How does a binder grip a surface where negative charge and greasy side chains lie side by side? Burying a carboxylate is costly unless it gains a polar partner, while nearby leucine, valine and methionine offer nonpolar contact. Acyl carrier protein from Anaplasmataceae poses this problem to a nanobody.

Target: MESNDEKLESVKDTVTKIVIDCLKLKDEQKATLSGSTNLAKDLNLDSLDFVDLVMCLEDHFSIEISDEEAQELETIDKIEEYIRNKLSSKN

Starting nanobody: QVQLVESGGGLVQPGGSLRLSCAASGISLSNVIAGWYRQAPGKQRELVARSNRYGIIRYADSVKGRFTISRDNDKSTVYLQMNSLKPEDTAVYYCNIKWPESGSGPGGDSWGQGTQVTVSS

In silico complex, binder last:
Amino acid sequence: MESNDEKLESVKDTVTKIVIDCLKLKDEQKATLSGSTNLAKDLNLDSLDFVDLVMCLEDHFSIEISDEEAQELETIDKIEEYIRNKLSSKN
Amino acid sequence: QVQLVESGGGLVQPGGSLRLSCAASGISLSNVIAGWYRQAPGKQRELVARSNRYGIIRYADSVKGRFTISRDNDKSTVYLQMNSLKPEDTAVYYCNIKWPESGSGPGGDSWGQGTQVTVSS
């Protein structure tokens, strides 16, 4: 259960996989993806993709992300920071 | 032109059940985010349940285990099954449908006019 995180798969790697899979990113989009990529502006997403992504994150990590908190999750780096903080408080 | 018509509200005793329906015309439900919201007097509209395009559902904590959102794409209808109703569930319930426009357009957002649910002994 928690052993996957302790086997060096970072929160950033997990978030990156979720972004790729949930948004069905193509190879061209993956090639430009970084922690600072603005998900809404840089990935040519439709207007619903961000809501879908937030719900994918909630489902994967078993957490609740308020609409207010979601407004700040514009990059993978910001999502990683949020998730790390959220999971840290679960201890 | 997307139109949403809610039905199924009414007066019910605590512990009772209601099923709300939201008939959508002018849109296919296959590529939408569908949700139910509610607004009680003097309060802000709040999320009750939301189903994303992949079937992932978020419920407000206050309704988890009691309410179920679903949809029937053949009838273009979104449902909210409400069980074990409580006085604090009293509110006007609104259906919401969001859809993308082709390409990177802003998409659409439509609300029904609401249906009153009153839970009172």

All structures and binding effects here are computed, and none has been checked by experiment. Numbering runs sequentially along each chain, without an antibody scheme. Mutations are always in the nanobody, and each mutant is compared with the parent, the best design so far.

Q: Ile33 in CDR1 touches target Leu48 and Val51. Tyr54 in CDR2 meets target Cys22, Lys24 and Asp52, hydrogen-bonding to the Cys22 backbone. Gly103 in CDR3 has no steady partner. What does p.Ile33Asn/p.Tyr54Phe/p.Gly103Asn do?

A: Predicted affinity falls sharply, and no reliable pose emerges. Losing a nonpolar contact or the tyrosine hydroxyl could matter, but the effects cannot be separated.

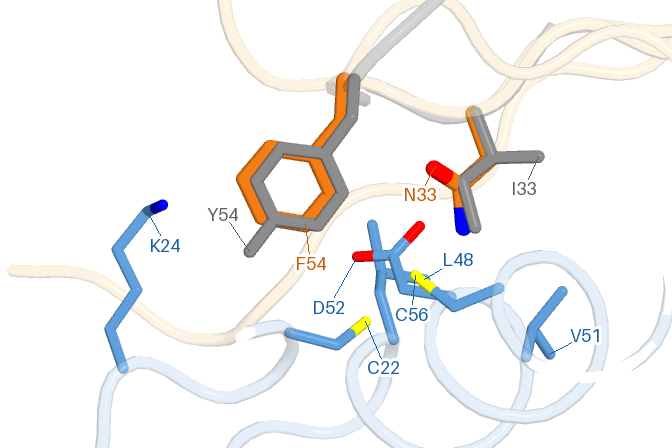
p.Tyr54Phe/p.Ile33Asn overlaid on the parent's pose near target Cys22 and Leu48, with old side chains gray, new ones orange and target residues blue. Here and below, any dashes link polar atoms that lie close in one sampled model; the discussion ignores those that don't recur across predictions.

Q: Arg53 in CDR2 forms salt bridges with target Asp46, Asp49 and Asp52, touches Leu48 and Asp52, and makes a backbone hydrogen bond to the latter. How does p.Arg53Asn fare?

A: It is predicted to weaken binding greatly, leaving the pose uncertain. Short, neutral asparagine probably cannot serve this cluster of carboxylates.

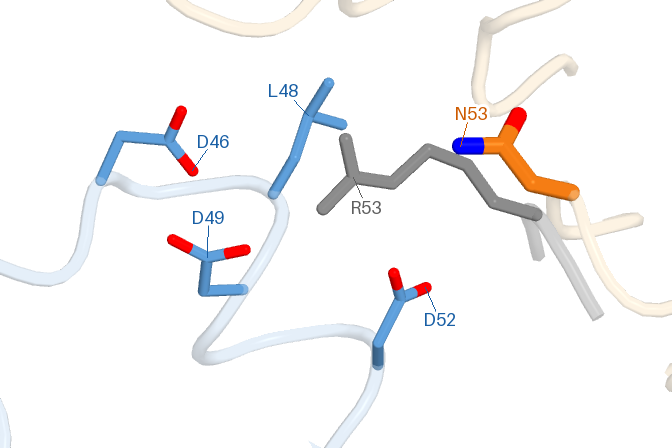
p.Arg53Asn beside target Asp46, Asp49 and Asp52.

Q: What if p.Arg53Ser offers those aspartates a hydroxyl?

A: Predicted affinity decreases steeply, again without a dependable pose. Polarity alone seems no substitute for arginine's charge and reach.

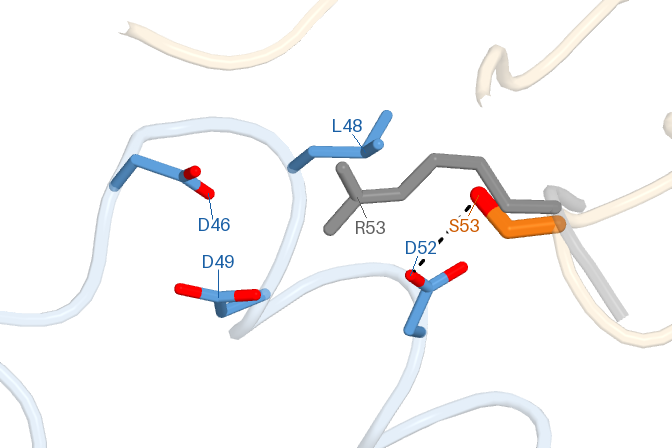
p.Arg53Ser beside target Asp46, Asp49 and Asp52.

Q: Also in CDR2, Ile57 grazes target Met55, and Arg58 pairs with target Glu58. What follows from p.Arg53Asn/p.Ile57Gly/p.Arg58Gln?

A: The combination is computed to be strongly unfavorable, with no settled placement. Asn53, already costly alone, could account for this.

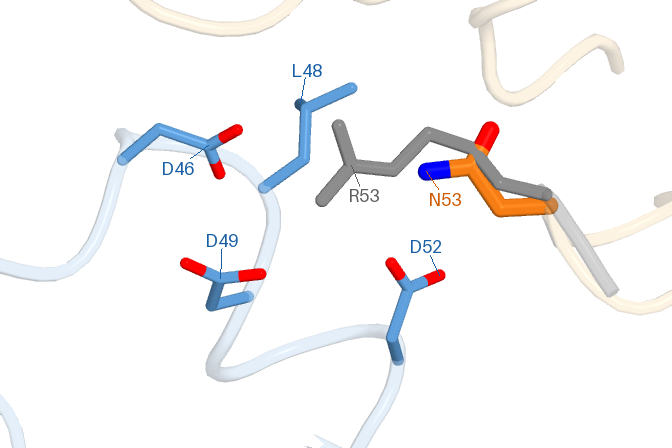
p.Arg53Asn overlaid on the parent's pose near target Asp46 and Asp49.

Q: What about p.Ile33Val/p.Arg53Leu/p.Arg58Met, which trims the side chain facing target Leu48 and makes both salt-bridging arginines nonpolar?

A: Predicted affinity falls a long way, and the pose is unresolved. Leucine cannot pair with aspartates, a plausible cause that is not isolated here.

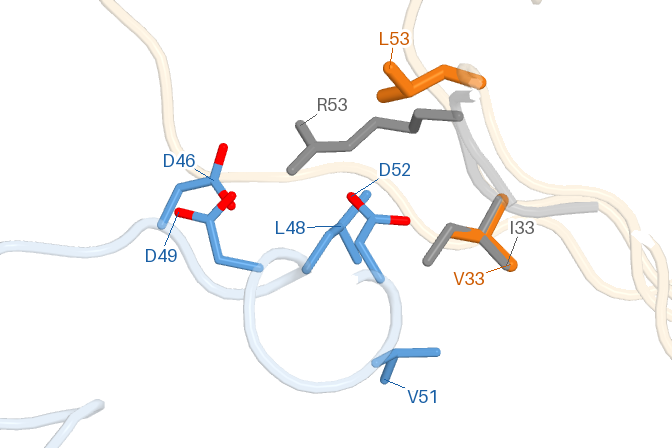
p.Arg53Leu/p.Ile33Val overlaid on the parent's pose near target Leu48 and Asp49.

Q: What happens when p.Arg58Ile alone replaces the partner of target Glu58?

A: Predicted affinity rises, and this mutant becomes the parent. The pose shifts, with Ile58 resting against target Met55, Cys56 and Asp59. Nanobody Asn52 gains a hydrogen bond to the target's Cys22 backbone but leaves Met55. Nanobody Ile56 reaches target Lys24, and Arg53 lets go of target Asp52. Nonpolar contact with the helix may be worth more than the old salt bridge, though the whole rearrangement could contribute.

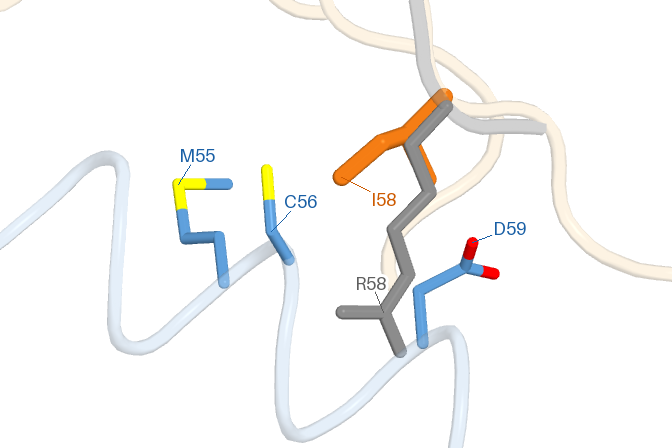
p.Arg58Ile near target Met55, Cys56 and Asp59, with the old binder overlaid on the new pose.

Q: Asn31 in CDR1 brushes target Leu48, and Ile33 now meets target Leu48, Val51 and Asp52. Asn52 in CDR2 touches target Asp52 while bonding to Cys22. What does p.Asn31Arg/p.Ile33Leu/p.Asn52Asp do?

A: It is predicted to weaken binding severely and yields no trustworthy pose. One suspect is repulsion between the new aspartate and the target's Asp52.

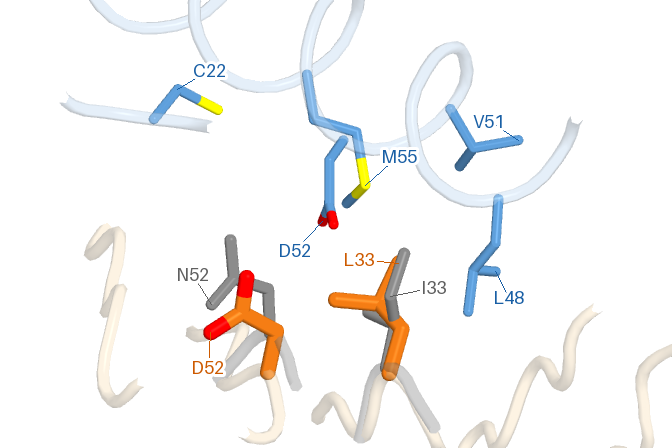
p.Ile33Leu/p.Asn52Asp overlaid on the parent's pose near target Cys22, Leu48 and Asp52.

Q: In this parent, Arg50 in CDR2 pairs with target Asp52 and touches Met55. Tyr54 lies along target Leu23 and Lys24, hydrogen-bonding to Asp49, and Ile58 covers Met55. How does p.Arg50Pro/p.Tyr54Gly/p.Ile58Val fare?

A: Predicted affinity decreases greatly, and no firm pose is found. Every replacement is smaller, and proline and glycine may also disturb CDR2's shape.

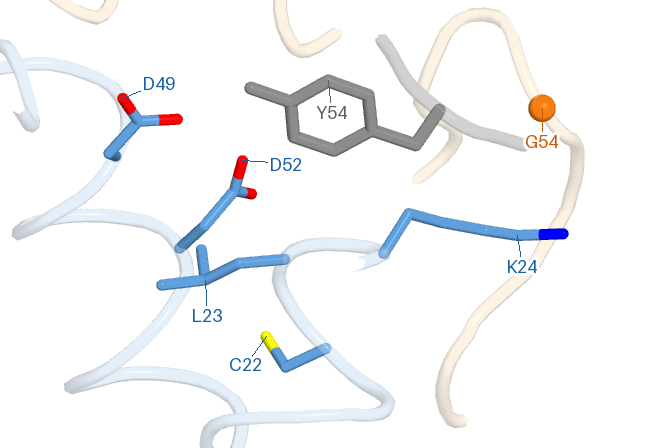
p.Tyr54Gly overlaid on the parent's pose near target Leu23, Lys24 and Asp49.

Q: Lys98 in CDR3 skims target Leu48 and Val51, Arg53 still bridges Asp46 and Asp49, and Ile58 sits by Cys56. What comes of p.Arg53His/p.Ile58Trp/p.Lys98Met?

A: The set is computed to be highly unfavorable, with its placement in doubt. Mostly neutral histidine may serve the aspartates poorly, or tryptophan may crowd the helix.

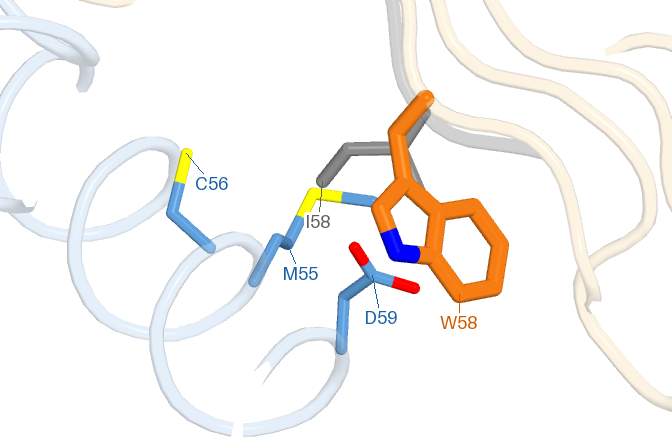
p.Ile58Trp overlaid on the parent's pose near target Met55, Cys56 and Asp59.

Q: Tyr54 touches target Leu23 and Lys24 and bonds to Asp49. What does a positive charge, p.Tyr54Arg, do here?

A: Predicted affinity falls. Arg54 forms a salt bridge with target Asp49 and keeps Lys24 but loses Leu23. In this setting, the charge pair apparently does not repay the lost packing.

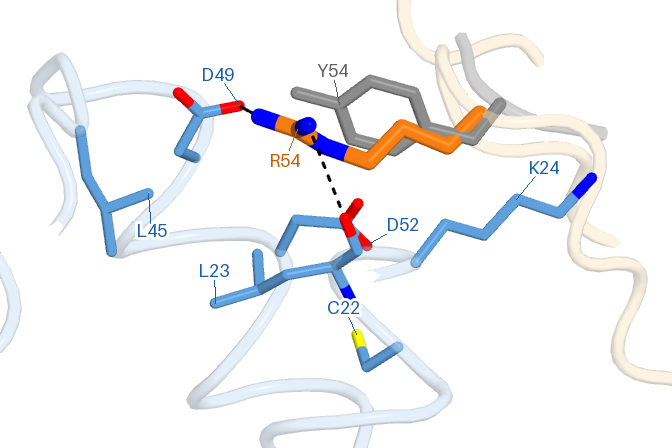
p.Tyr54Arg beside target Leu23, Lys24 and Asp49.

Q: How does p.Ile33Trp fare against target Leu48, Val51 and Asp52, where isoleucine rests?

A: Predicted affinity decreases markedly. Trp33 touches target Leu48 and Met55 and hydrogen-bonds to Asp52, but Val51 contact disappears, as does nanobody Arg50's contact with Met55. The large ring may disrupt its neighbors' fit.

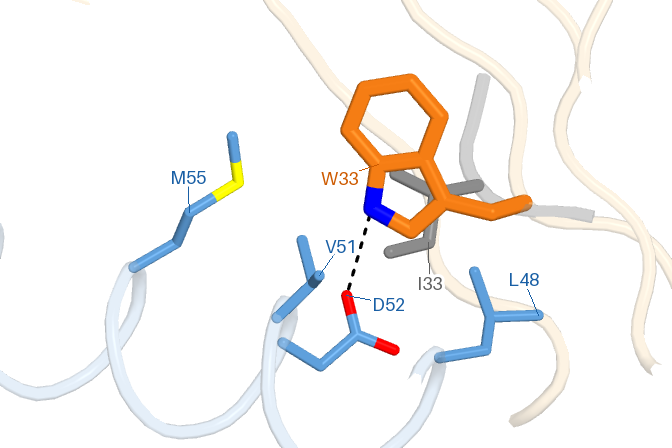
p.Ile33Trp among target Leu48, Val51, Asp52 and Met55.

Q: Pro100 in CDR3 shares target Leu48 with Ile33, while Ile58 covers target Met55, Cys56 and Asp59. What does p.Ile33Val/p.Ile58Asn/p.Pro100Leu do?

A: It is predicted to weaken binding substantially, and the pose moves. Val33 keeps target Leu48 and Val51, Asn58 meets Met55 and Glu58, and Leu100 touches Asp46 and Leu48. Nanobody Arg50 and Arg53 regain or add salt bridges, but Asn52 loses its bond to target Cys22, and Tyr54 loses Leu23 and its Asp49 bond. This partial return toward the starting arrangement may undo the earlier gain.

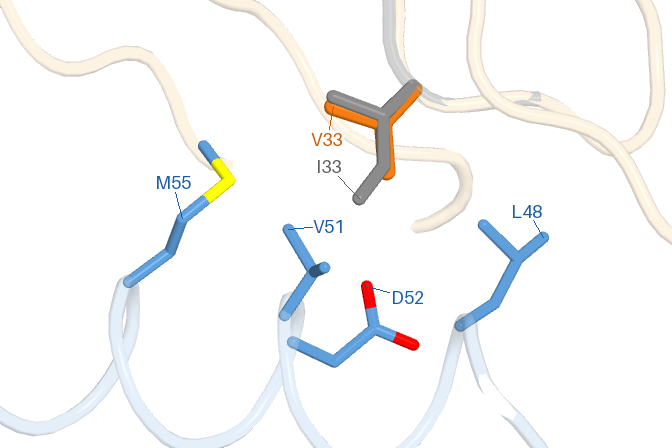
p.Ile33Val near target Leu48 and Val51, with the old binder overlaid on the new pose.

Q: Ile33, Arg50 and Asn52 all contact the target's Asp52. What follows from p.Ile33Ala/p.Arg50Phe/p.Asn52Arg?

A: Predicted affinity falls steeply, with no credible pose. Moving the positive charge to position 52 evidently does not compensate, though no single cause is established.

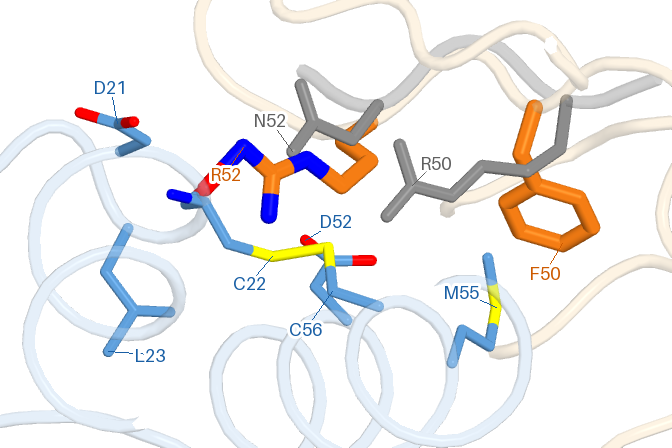
p.Asn52Arg/p.Arg50Phe near target Cys22, Asp52 and Met55.

Q: What if p.Asn52Phe alone replaces the amide bonded to the target's Cys22 backbone?

A: This is computed to be very unfavorable, and the pose is undetermined. Phenylalanine's side chain cannot make that bond and may be too large.

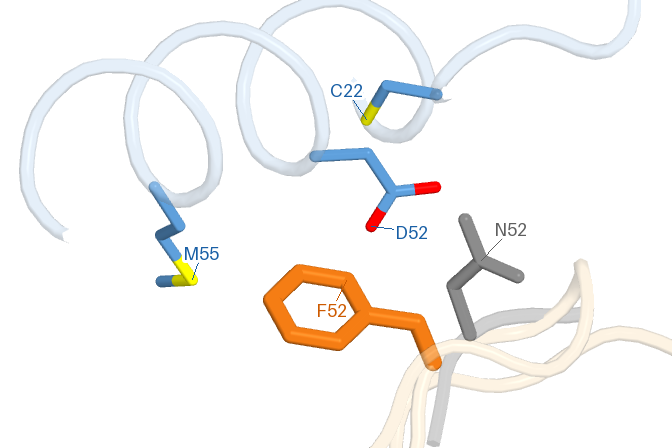
p.Asn52Phe beside target Cys22, Asp52 and Met55.

Q: And p.Asn52Tyr, which brings a hydroxyl to the same Cys22 contact?

A: Predicted affinity again decreases sharply, without a convincing pose. The two aromatic results suggest a space suited to a small polar group.

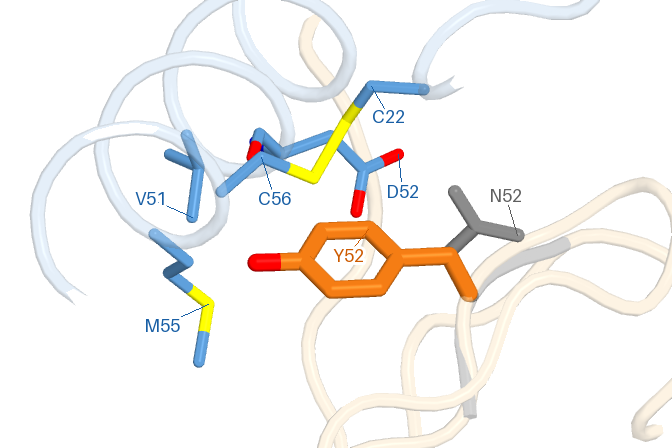
p.Asn52Tyr overlaid on the parent's pose near target Cys22 and Asp52.

Q: Ile33, Arg53 and Lys98 surround target Leu48, with Arg53 also holding Asp46 and Asp49. How does p.Ile33Leu/p.Arg53Pro/p.Lys98Arg fare?

A: It is predicted to weaken binding heavily, and placement is unreliable. Proline removes the salt bridges and constrains the loop, probably outweighing the milder swaps.

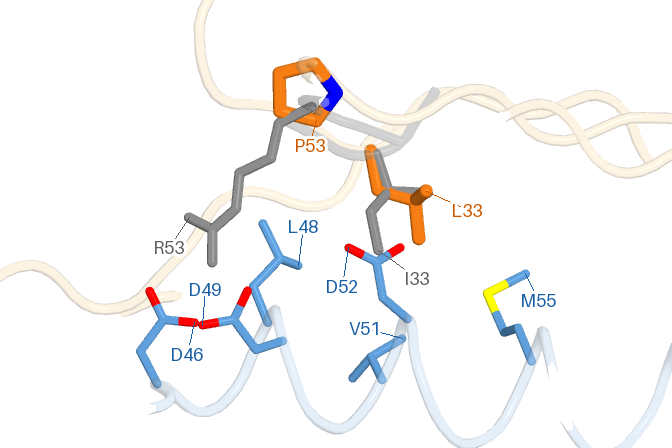
p.Ile33Leu/p.Arg53Pro overlaid on the parent's pose near target Asp46, Leu48 and Asp49.

Q: Asn31 and Pro100 both lie by target Leu48. What does p.Asn31Arg/p.Arg53Asn/p.Pro100Leu do, relocating the arginine that serves Asp46 and Asp49?

A: Predicted affinity falls greatly. Arg31 takes over both salt bridges and, like Asn53, touches target Leu48, while Leu100 only grazes Asp46, Ser47 and Leu48. These contacts do not readily explain so large a loss.

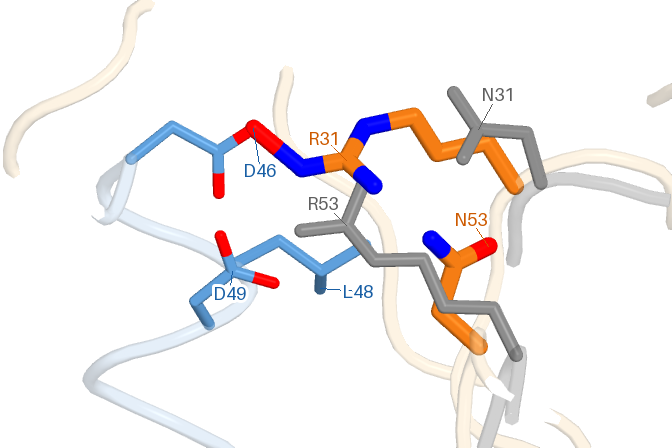
p.Arg53Asn/p.Asn31Arg beside target Asp46, Leu48 and Asp49.

Q: Tyr54 meets target Leu23, Lys24 and Asp49, Ile56 touches Lys24, and Lys98 skims Leu48 and Val51. What comes of p.Tyr54Arg/p.Ile56Leu/p.Lys98Met?

A: Predicted affinity increases, and all three mutations are kept. Arg54 pairs with target Asp49, touches Leu23 and Lys24, and hydrogen-bonds to the Leu23 backbone. Leu56 meets target Cys22, and Met98 settles against Val51 and Met55. Since Arg54 was unfavorable alone, its companions may seat it better or supply the gain through their own nonpolar contacts.

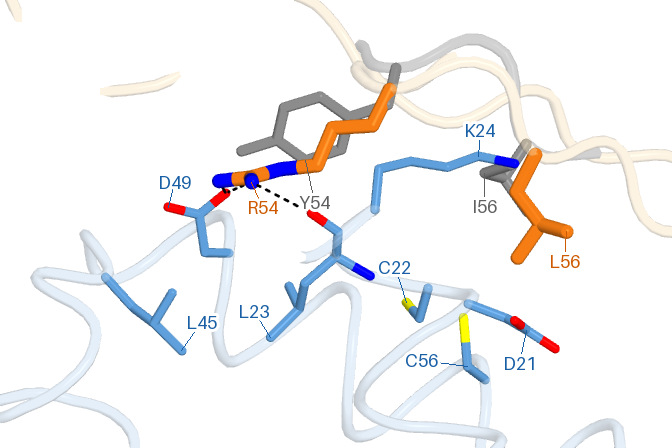
p.Tyr54Arg/p.Ile56Leu near target Cys22, Leu23, Lys24 and Asp49.

The best design overall therefore carries p.Tyr54Arg/p.Ile56Leu/p.Arg58Ile/p.Lys98Met. Its predicted affinity is far above that of the start, although the modeled interface is only moderately certain.

Final nanobody: QVQLVESGGGLVQPGGSLRLSCAASGISLSNVIAGWYRQAPGKQRELVARSNRRGLIIYADSVKGRFTISRDNDKSTVYLQMNSLKPEDTAVYYCNIMWPESGSGPGGDSWGQGTQVTVSS

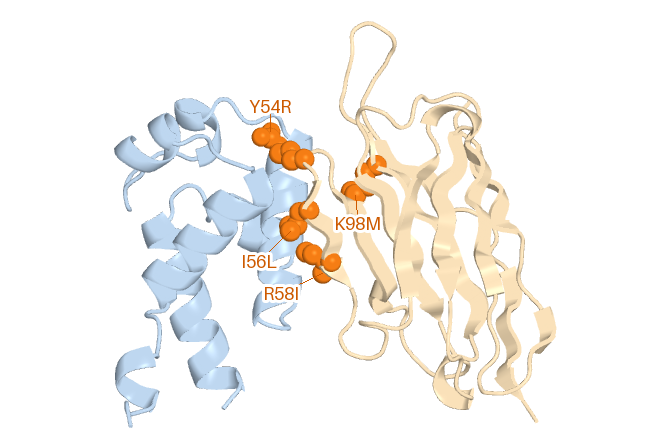
The final complex, with the target pale blue, the nanobody pale orange and side chains that differ from the start as orange spheres.

For this target, the predictions favor a long, positive Arg53 facing its Asp46 and Asp49, and a small, polar Asn52 bonding to its Cys22 backbone and Asp52. Nanobody Arg50 stays too, ending up against target Met55 and paired with Asp59. Around these, they favor moderately sized nonpolar side chains: Ile33 and Pro100 at target Leu48, Met98 at Val51 and Met55, Leu56 at Cys22, and Ile58 along the helix near Asp59. Arg54 is favored only in the company of Leu56 and Met98. They argue against replacing Arg53, putting aromatic rings at position 52 or tryptophan at 33, and assuming that another salt bridge is enough to improve the fit.